Tuning a nanobody against holo-[acyl-carrier-protein] synthase

The starting design is a 125-residue nanobody that rests all three of its CDR loops on a largely helical surface of holo-[acyl-carrier-protein] synthase from Candidatus Midichloriaceae. Every structure here, and the effect of every change, is computed rather than measured.

Target: MIIGVGCDIIDIRRVKTLITKYNDKFFDRIFTKKEILYGKSINNVSYFAKRFSAKEAYAKATKFGIGRNISFKDIEVLNDKKGAPFFNEHPFQSQNINAFLSMSDEWPYAISYVILEKI

Starting nanobody: EVQLVESGGGLVQPGGSLRLSCAASGFTFSIYYMYWVRQAPGKGLEWVSEINSNTGETKYPQSVRGRFTISRDNAKNTLYLQMNSLRPEDTAVYYCAKDSLSSLESFSDPNFDVRGQGTLVTVSS

Modelled complex:
């Protein structure tokens, strides 16, 4: 049963500005170690913008938003062997809730779309 | 639910020392920046220390630099504040706070909404 849908669009240039200004503090407050390691290895601002939008879209799909109940670092977005993105960790994983993710970008914007399903 | 419980406050003479503790539960402690903040009587909230989740790097305002030391024990989900050379102006309720970033627009702004009930530190003769 589908229990939530969320989407988020972000201007990649805003993410680039924050990376330039805050560097490691930007990464460490928003992303997991695995996300940082891979994203830095490919040196790709769009990668980080997409993950940020994915976390926002997830939070919107739960109807809580990012804040007291859901934090950015509670959500982890990785890629599978085929390069497709997926939620490796999320706050409601233990409650038999599947989170599905699609992302796209066209400069200067990145968009993410999330569906939550109760098993 | 997130819970932060501060302890170790008390009455101490100027020049004395105290060690505050904060027991954390309801979240993955090791991955979040943690803070100590304080509120003196009749004043607003003042940031007094920050500790990085990844590197363990610490930061302090000039008012406490060299006197206060923040530390964390990720195995025990506990945050500490060692306070040395205490002064009367250090009198405040001290709070342990979890990083609660909610948006990019507020990235540079302090947000200490996720904090415990606090522990009182009184420095007087």
């Amino acid at each position: 049963m589908i229990i939530g849908v969320g989407c988020d669009i972000i201007d990649i240039r805003r993410v680039k500005t924050l990376i330039t200004k805050y560097n490691d503090k930007f990464f460490d407050r928003i992303f997991t170690k695995k996300e940082i390691l891979y994203g830095k290895s490919i040196n790709n601002v769009s990668y980080f913008a997409k993950r940020f939008s994915a976390k926002e879209a997830y939070a919107k799909a739960t109807k809580f938003g990012i804040g007291r109940n859901i934090s950015f670092k509670d959500i982890e977005v990785l890629n599978d062997k085929k390069g497709a993105p997926f939620f490796n960790e999320h706050p409601f994983q233990s409650q038999n809730i599947n989170a599905f993710l699609s992302m796209s970008d066209e400069w200067p914007y990145a968009i993410s779309y999330v569906i939550l399903e109760k098993i | 639910e997130v819970q932060l419980v501060e302890s170790g406050g008390g009455l101490v003479q100027p020049g004395g020392s105290l060690r505050l503790s904060c027991a954390a539960s309801g979240f993955t402690f090791s991955i979040y920046y943690m803070y100590w903040v304080r509120q003196a009587p009749g004043k607003g909230l003042e940031w007094v220390s920050e500790i990085n989740s990844n590197t363990g790097e610490t930061k302090y305002p000039q008012s406490v630099r060299g006197r206060f030391t923040i530390s964390r024990d990720n195995a025990k989900n506990t945050l500490y504040l060692q306070m040395n050379s205490l002064r009367p102006e250090d009198t405040a309720v001290y709070y342990c706070a979890k990083d609660s970033l909610s948006s990019l627009e507020s990235f540079s702004d302090p947000n200490f909404d996720v904090r415990g009930q606090g522990t009182l530190v009184t420095v007087s003769s």

Numbering runs sequentially along each chain, without an antibody scheme. CDR1 and CDR2 meet the target around K25, D28 and K73, while CDR3 reaches from target R29 across a hydrophobic patch to R14. Each mutant is built on the best design so far, the incumbent, and compared with it.

The first mutant carries Y33→L in CDR1, where the tyrosine lies against target K25, D28 and R29. It is predicted to bind far worse, and no reliable bound arrangement emerges. Leucine probably cannot replace the broad ring as a platform for these side chains.

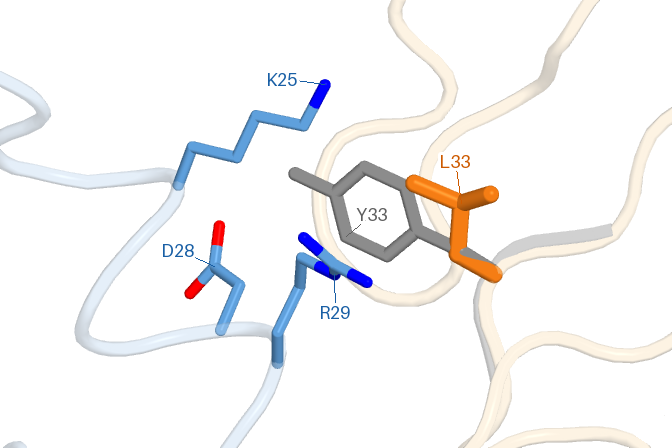
Y33→L laid onto the earlier design's pose, with the old side chain gray, the new one orange, and target K25, D28 and R29 blue. The close-ups each come from a single predicted structure, whose polar contacts are dashed; the text goes by what most predictions agree on, which may be fewer bonds.

S108→L replaces a CDR3 serine that only grazes target Y22. Benchmarked against the incumbent, this mutant ranks far lower for predicted binding. It cannot be placed with confidence, so contacts offer no explanation, though the site may prefer a small or polar residue.

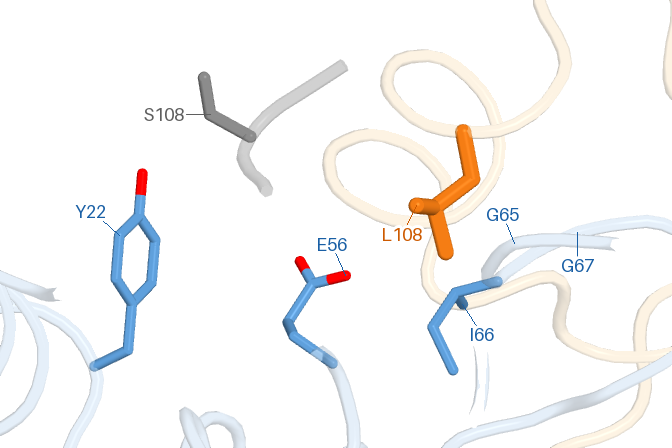
S108→L laid onto the earlier design's pose, near target Y22, E56 and I66.

L104→E alters a CDR3 leucine nestled against target L18 and F52. In the prediction, it appears to impair binding severely. The complex becomes uncertain, plausibly because a carboxylate gives up water in this hydrophobic patch and receives little in return.

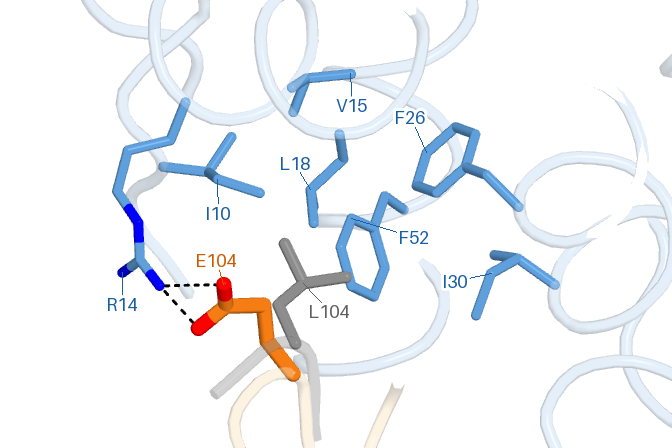
L104→E among target I10, R14, L18 and F52.

I31→K comes together with S102→R. In CDR1, I31 leans on target K73 and hydrogen-bonds to it through the backbone; in CDR3, S102 brushes target E56, I66 and F72. The modelled grip tightens, and this mutant becomes the incumbent. K31 keeps the backbone bond and forms a salt bridge with target E89, while R102 settles against target G67. Either change, or both, could supply the gain.

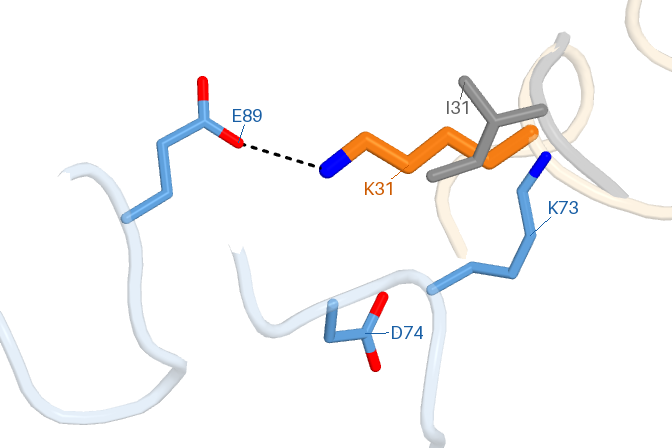
I31→K beside target K73, D74 and E89.

N54→Y replaces a CDR2 asparagine that touches and hydrogen-bonds to target D28. The change is likely about neutral for predicted binding, and the incumbent stays. The tyrosine lies against target D28 and K33 without the hydrogen bond, so the added surface may just offset the lost polar contact.

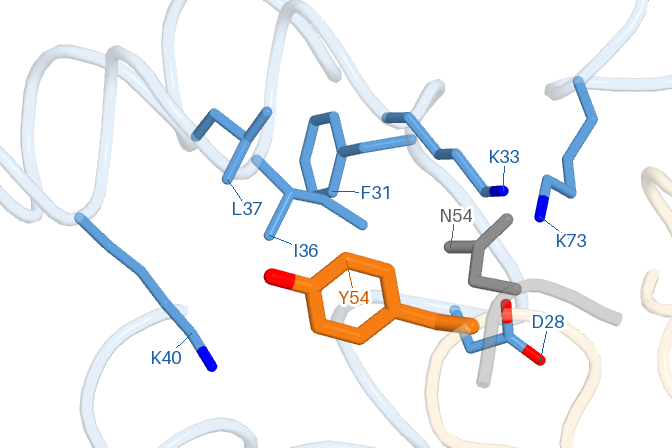
N54→Y with target D28, K33, I36 and K73.

K98→N and E105→Q together remove charges from CDR3, where K98 now scarcely reaches target S71 and E105 forms a salt bridge with target R14. The pair is predicted to reduce affinity greatly and yields no dependable pose. Losing the salt bridge is a reasonable suspect, but neither change is tested alone.

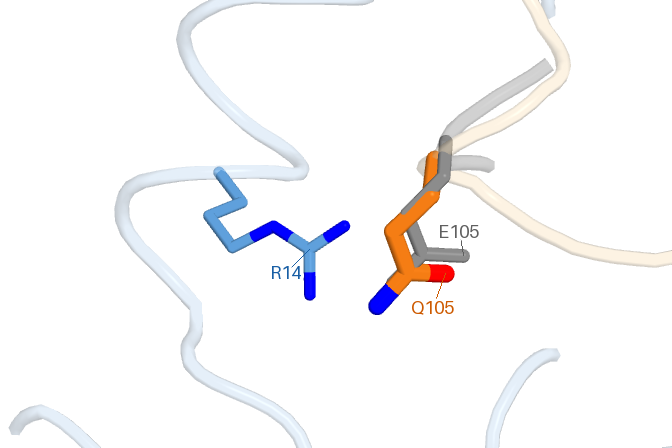
E105→Q beside target R14.

L101→M alters the CDR3 leucine seated on target R29, I30 and F72. This mutant is expected to bind worse. Methionine touches the same residues, while binder L104 gains contact with target I10 and binder R102 leaves target G67. These shifts do not clearly explain the loss, though a branched leucine may fit more snugly than a flexible methionine.

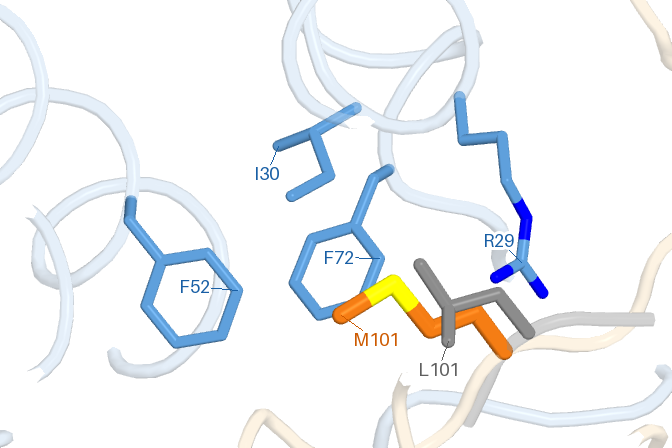
L101→M among target R29, I30, F52 and F72.

S108→F puts an aromatic ring in place of the CDR3 serine that skims target Y22. Set against the incumbent, the mutant ranks lower for computed binding. The ring does rest on target K21 and Y22, but accommodating its bulk may cost the loop more than that contact repays.

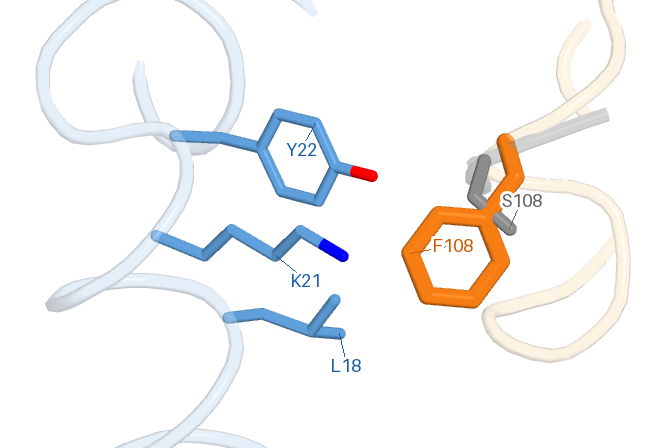
S108→F near target L18, K21 and Y22.

D99→W replaces the CDR3 aspartate that forms a salt bridge with target R29. It appears to impair modelled binding badly. Tryptophan lies against R29, which now pairs with binder Y35 and E50 and loses contact with binder L101. Binder Y33 and E50 both let go of target K25. Swapping a small charged partner for a large ring seems to unsettle the surrounding network.

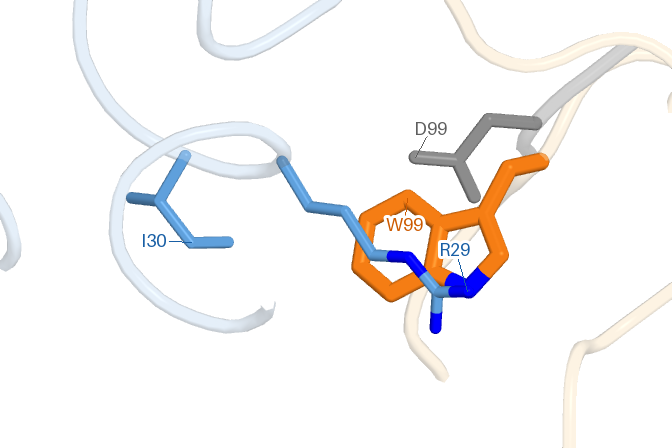
D99→W beside target R29 and I30.

N52→S shortens a CDR2 residue that hydrogen-bonds to target D28. The predicted grip tightens, and S52 joins K31 and R102 in the incumbent. Serine makes no consistent contact with the target, so the contacts do not account for the gain. A smaller residue may let the loop settle more comfortably.

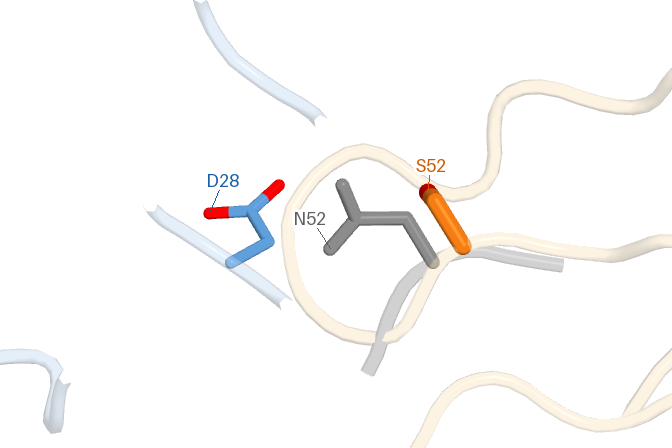
N52→S near target D28.

S53→K in CDR2 is paired with S108→W in CDR3. Both serines make only glancing contact, S53 with target D28 and K73, and S108 with target Y22. The pair is likely very detrimental to predicted binding, and its placement is uncertain. Bulk at 108 would fit the earlier results, but a lysine near target K73 could also be repelled.

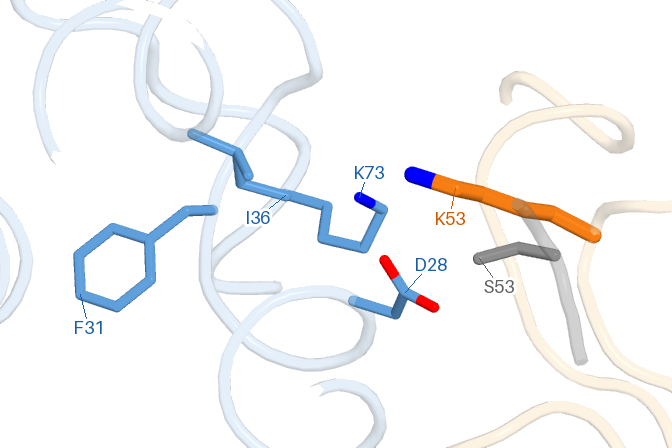
S53→K with target D28, F31, I36 and K73.

Y33→T puts a small polar residue in place of the CDR1 ring that spans target K25, D28 and R29. It is predicted to reduce affinity. Threonine hardly reaches D28, although binder S53 gains a hydrogen bond to target K73. As with leucine, the missing ring is the likely cause.

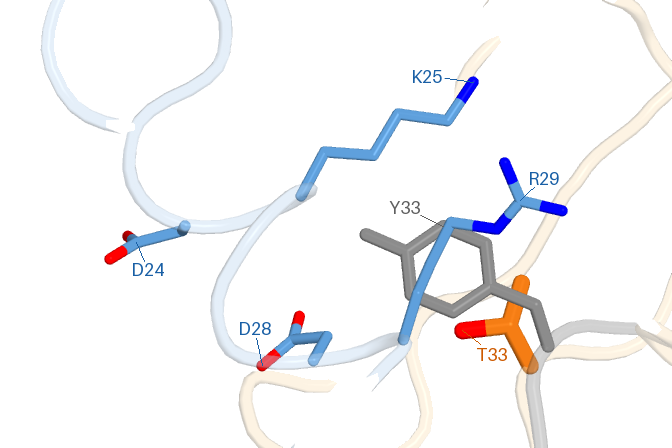
Y33→T beside target D24, K25, D28 and R29.

K31→E comes with R102→W. In the incumbent, K31 holds target K73 through its backbone and target E89 through its charge, and R102 touches target G67. The mutant is expected to bind far worse. E31 keeps the backbone bond and trades the E89 salt bridge for one with K73, while W102 covers target G67 and R68. These reasonable-looking contacts do not explain the drop, and the blame cannot be divided.

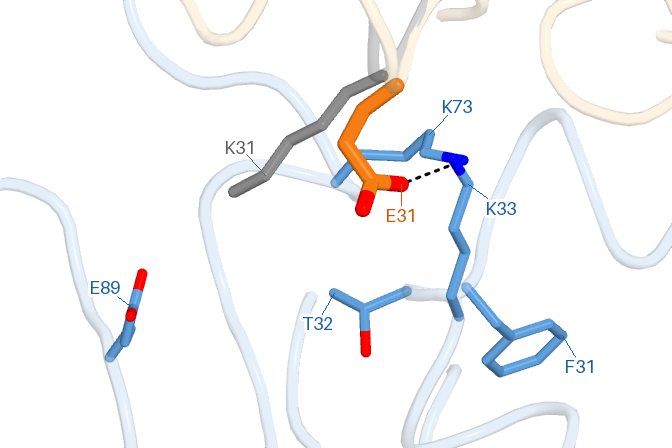
K31→E with target K33, K73 and E89.

K31→D is combined with L101→Q, changing both the lysine paired with target E89 and the leucine on target R29, I30 and F72. Compared with the incumbent, the mutant ranks far lower for predicted binding. D31 retains only the backbone bond to target K73, and Q101 hydrogen-bonds to R29 but loses I30. Elsewhere, binder Y33 leaves target D28, binder V114 meets target R68, and binder K59 approaches the like-charged target K25. The lost salt bridge and the polar group in a greasy site may both contribute.

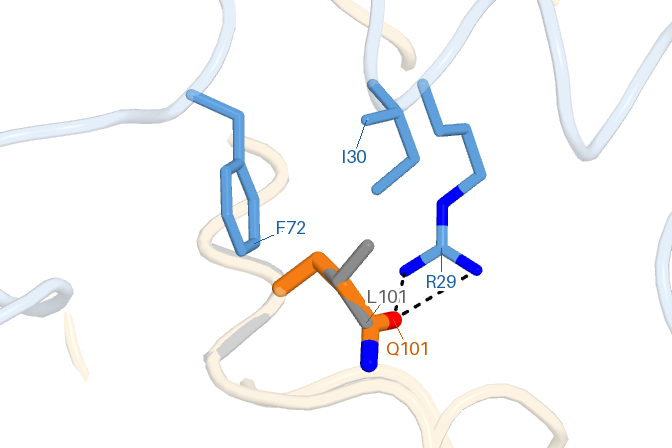
L101→Q among target R29, I30 and F72.

Y32→R replaces a CDR1 tyrosine that rests on target S71 and K73 and hydrogen-bonds to target D74. It appears to impair computed binding. Arginine only skims S71 and forms no salt bridge with D74. Binder D99 and N111 gain contacts with target R29, apparently too little to make up for the tyrosine.

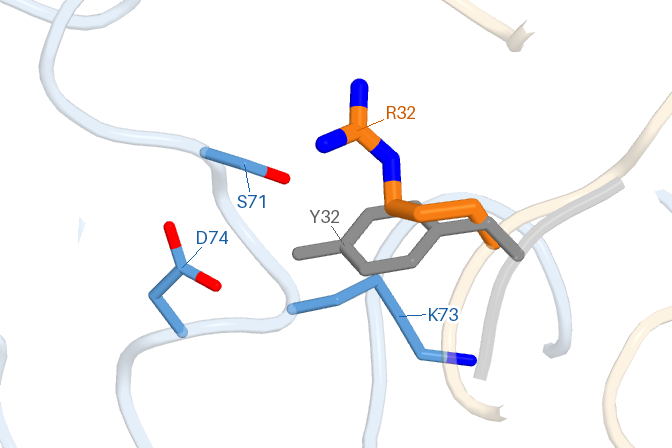
Y32→R beside target S71, K73 and D74.

N54→Y returns, now with serine at binder position 52. Here N54 touches target D28 without hydrogen-bonding to it. The modelled grip tightens, and the mutant becomes the incumbent. Y54 lies across target D28, K33 and I36 and hydrogen-bonds to target K73. Binder Y32 adds a hydrogen bond to target S71, and binder D99 nestles against target R29. The same change was about neutral earlier, which suggests that S52 leaves the ring a better position and no hydrogen bond to forfeit.

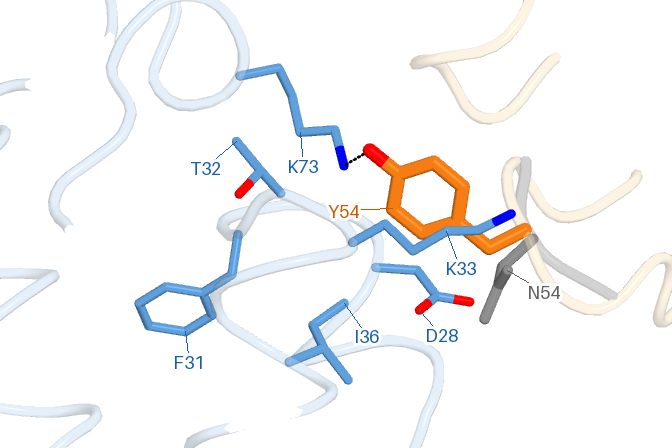
N54→Y among target D28, F31, K33, I36 and K73.

The best design overall carries I31→K, N52→S, N54→Y and S102→R. It is predicted to bind far better than the start, with a confidently modelled interface.

Final nanobody: EVQLVESGGGLVQPGGSLRLSCAASGFTFSKYYMYWVRQAPGKGLEWVSEISSYTGETKYPQSVRGRFTISRDNAKNTLYLQMNSLRPEDTAVYYCAKDSLRSLESFSDPNFDVRGQGTLVTVSS

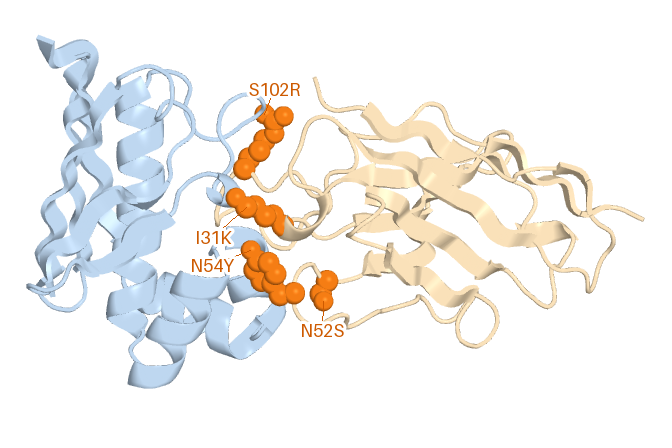
The whole final complex, with the target pale blue, the binder pale orange, and side chains that differ from the start as orange spheres.

Against this target, the predictions favor a hydrophobic CDR3 center bordered by complementary charges. Leucine suits binder position 101, on target I30 and F72, and position 104, on target L18 and F52. Binder F107, never varied, covers target L18, Y22 and F26 alongside them. Acidic binder residues answer the target's basic ones, D99 with R29, E105 with R14 and E50 with K25, though only D99 is tested alone.

In the other loops, the predictions favor tyrosines at binder positions 32 and 33, and at 54 when a small serine occupies 52. Basic residues at 31 and 102 are favored as a pair, with K31 reaching target E89. The changes to avoid are removing the CDR1 rings, replacing D99 with bulk, exchanging the CDR3 leucines for charged or more flexible side chains, and putting a large hydrophobic residue at 108. Acidic residues at 31 also fare poorly, although they appear only alongside other changes.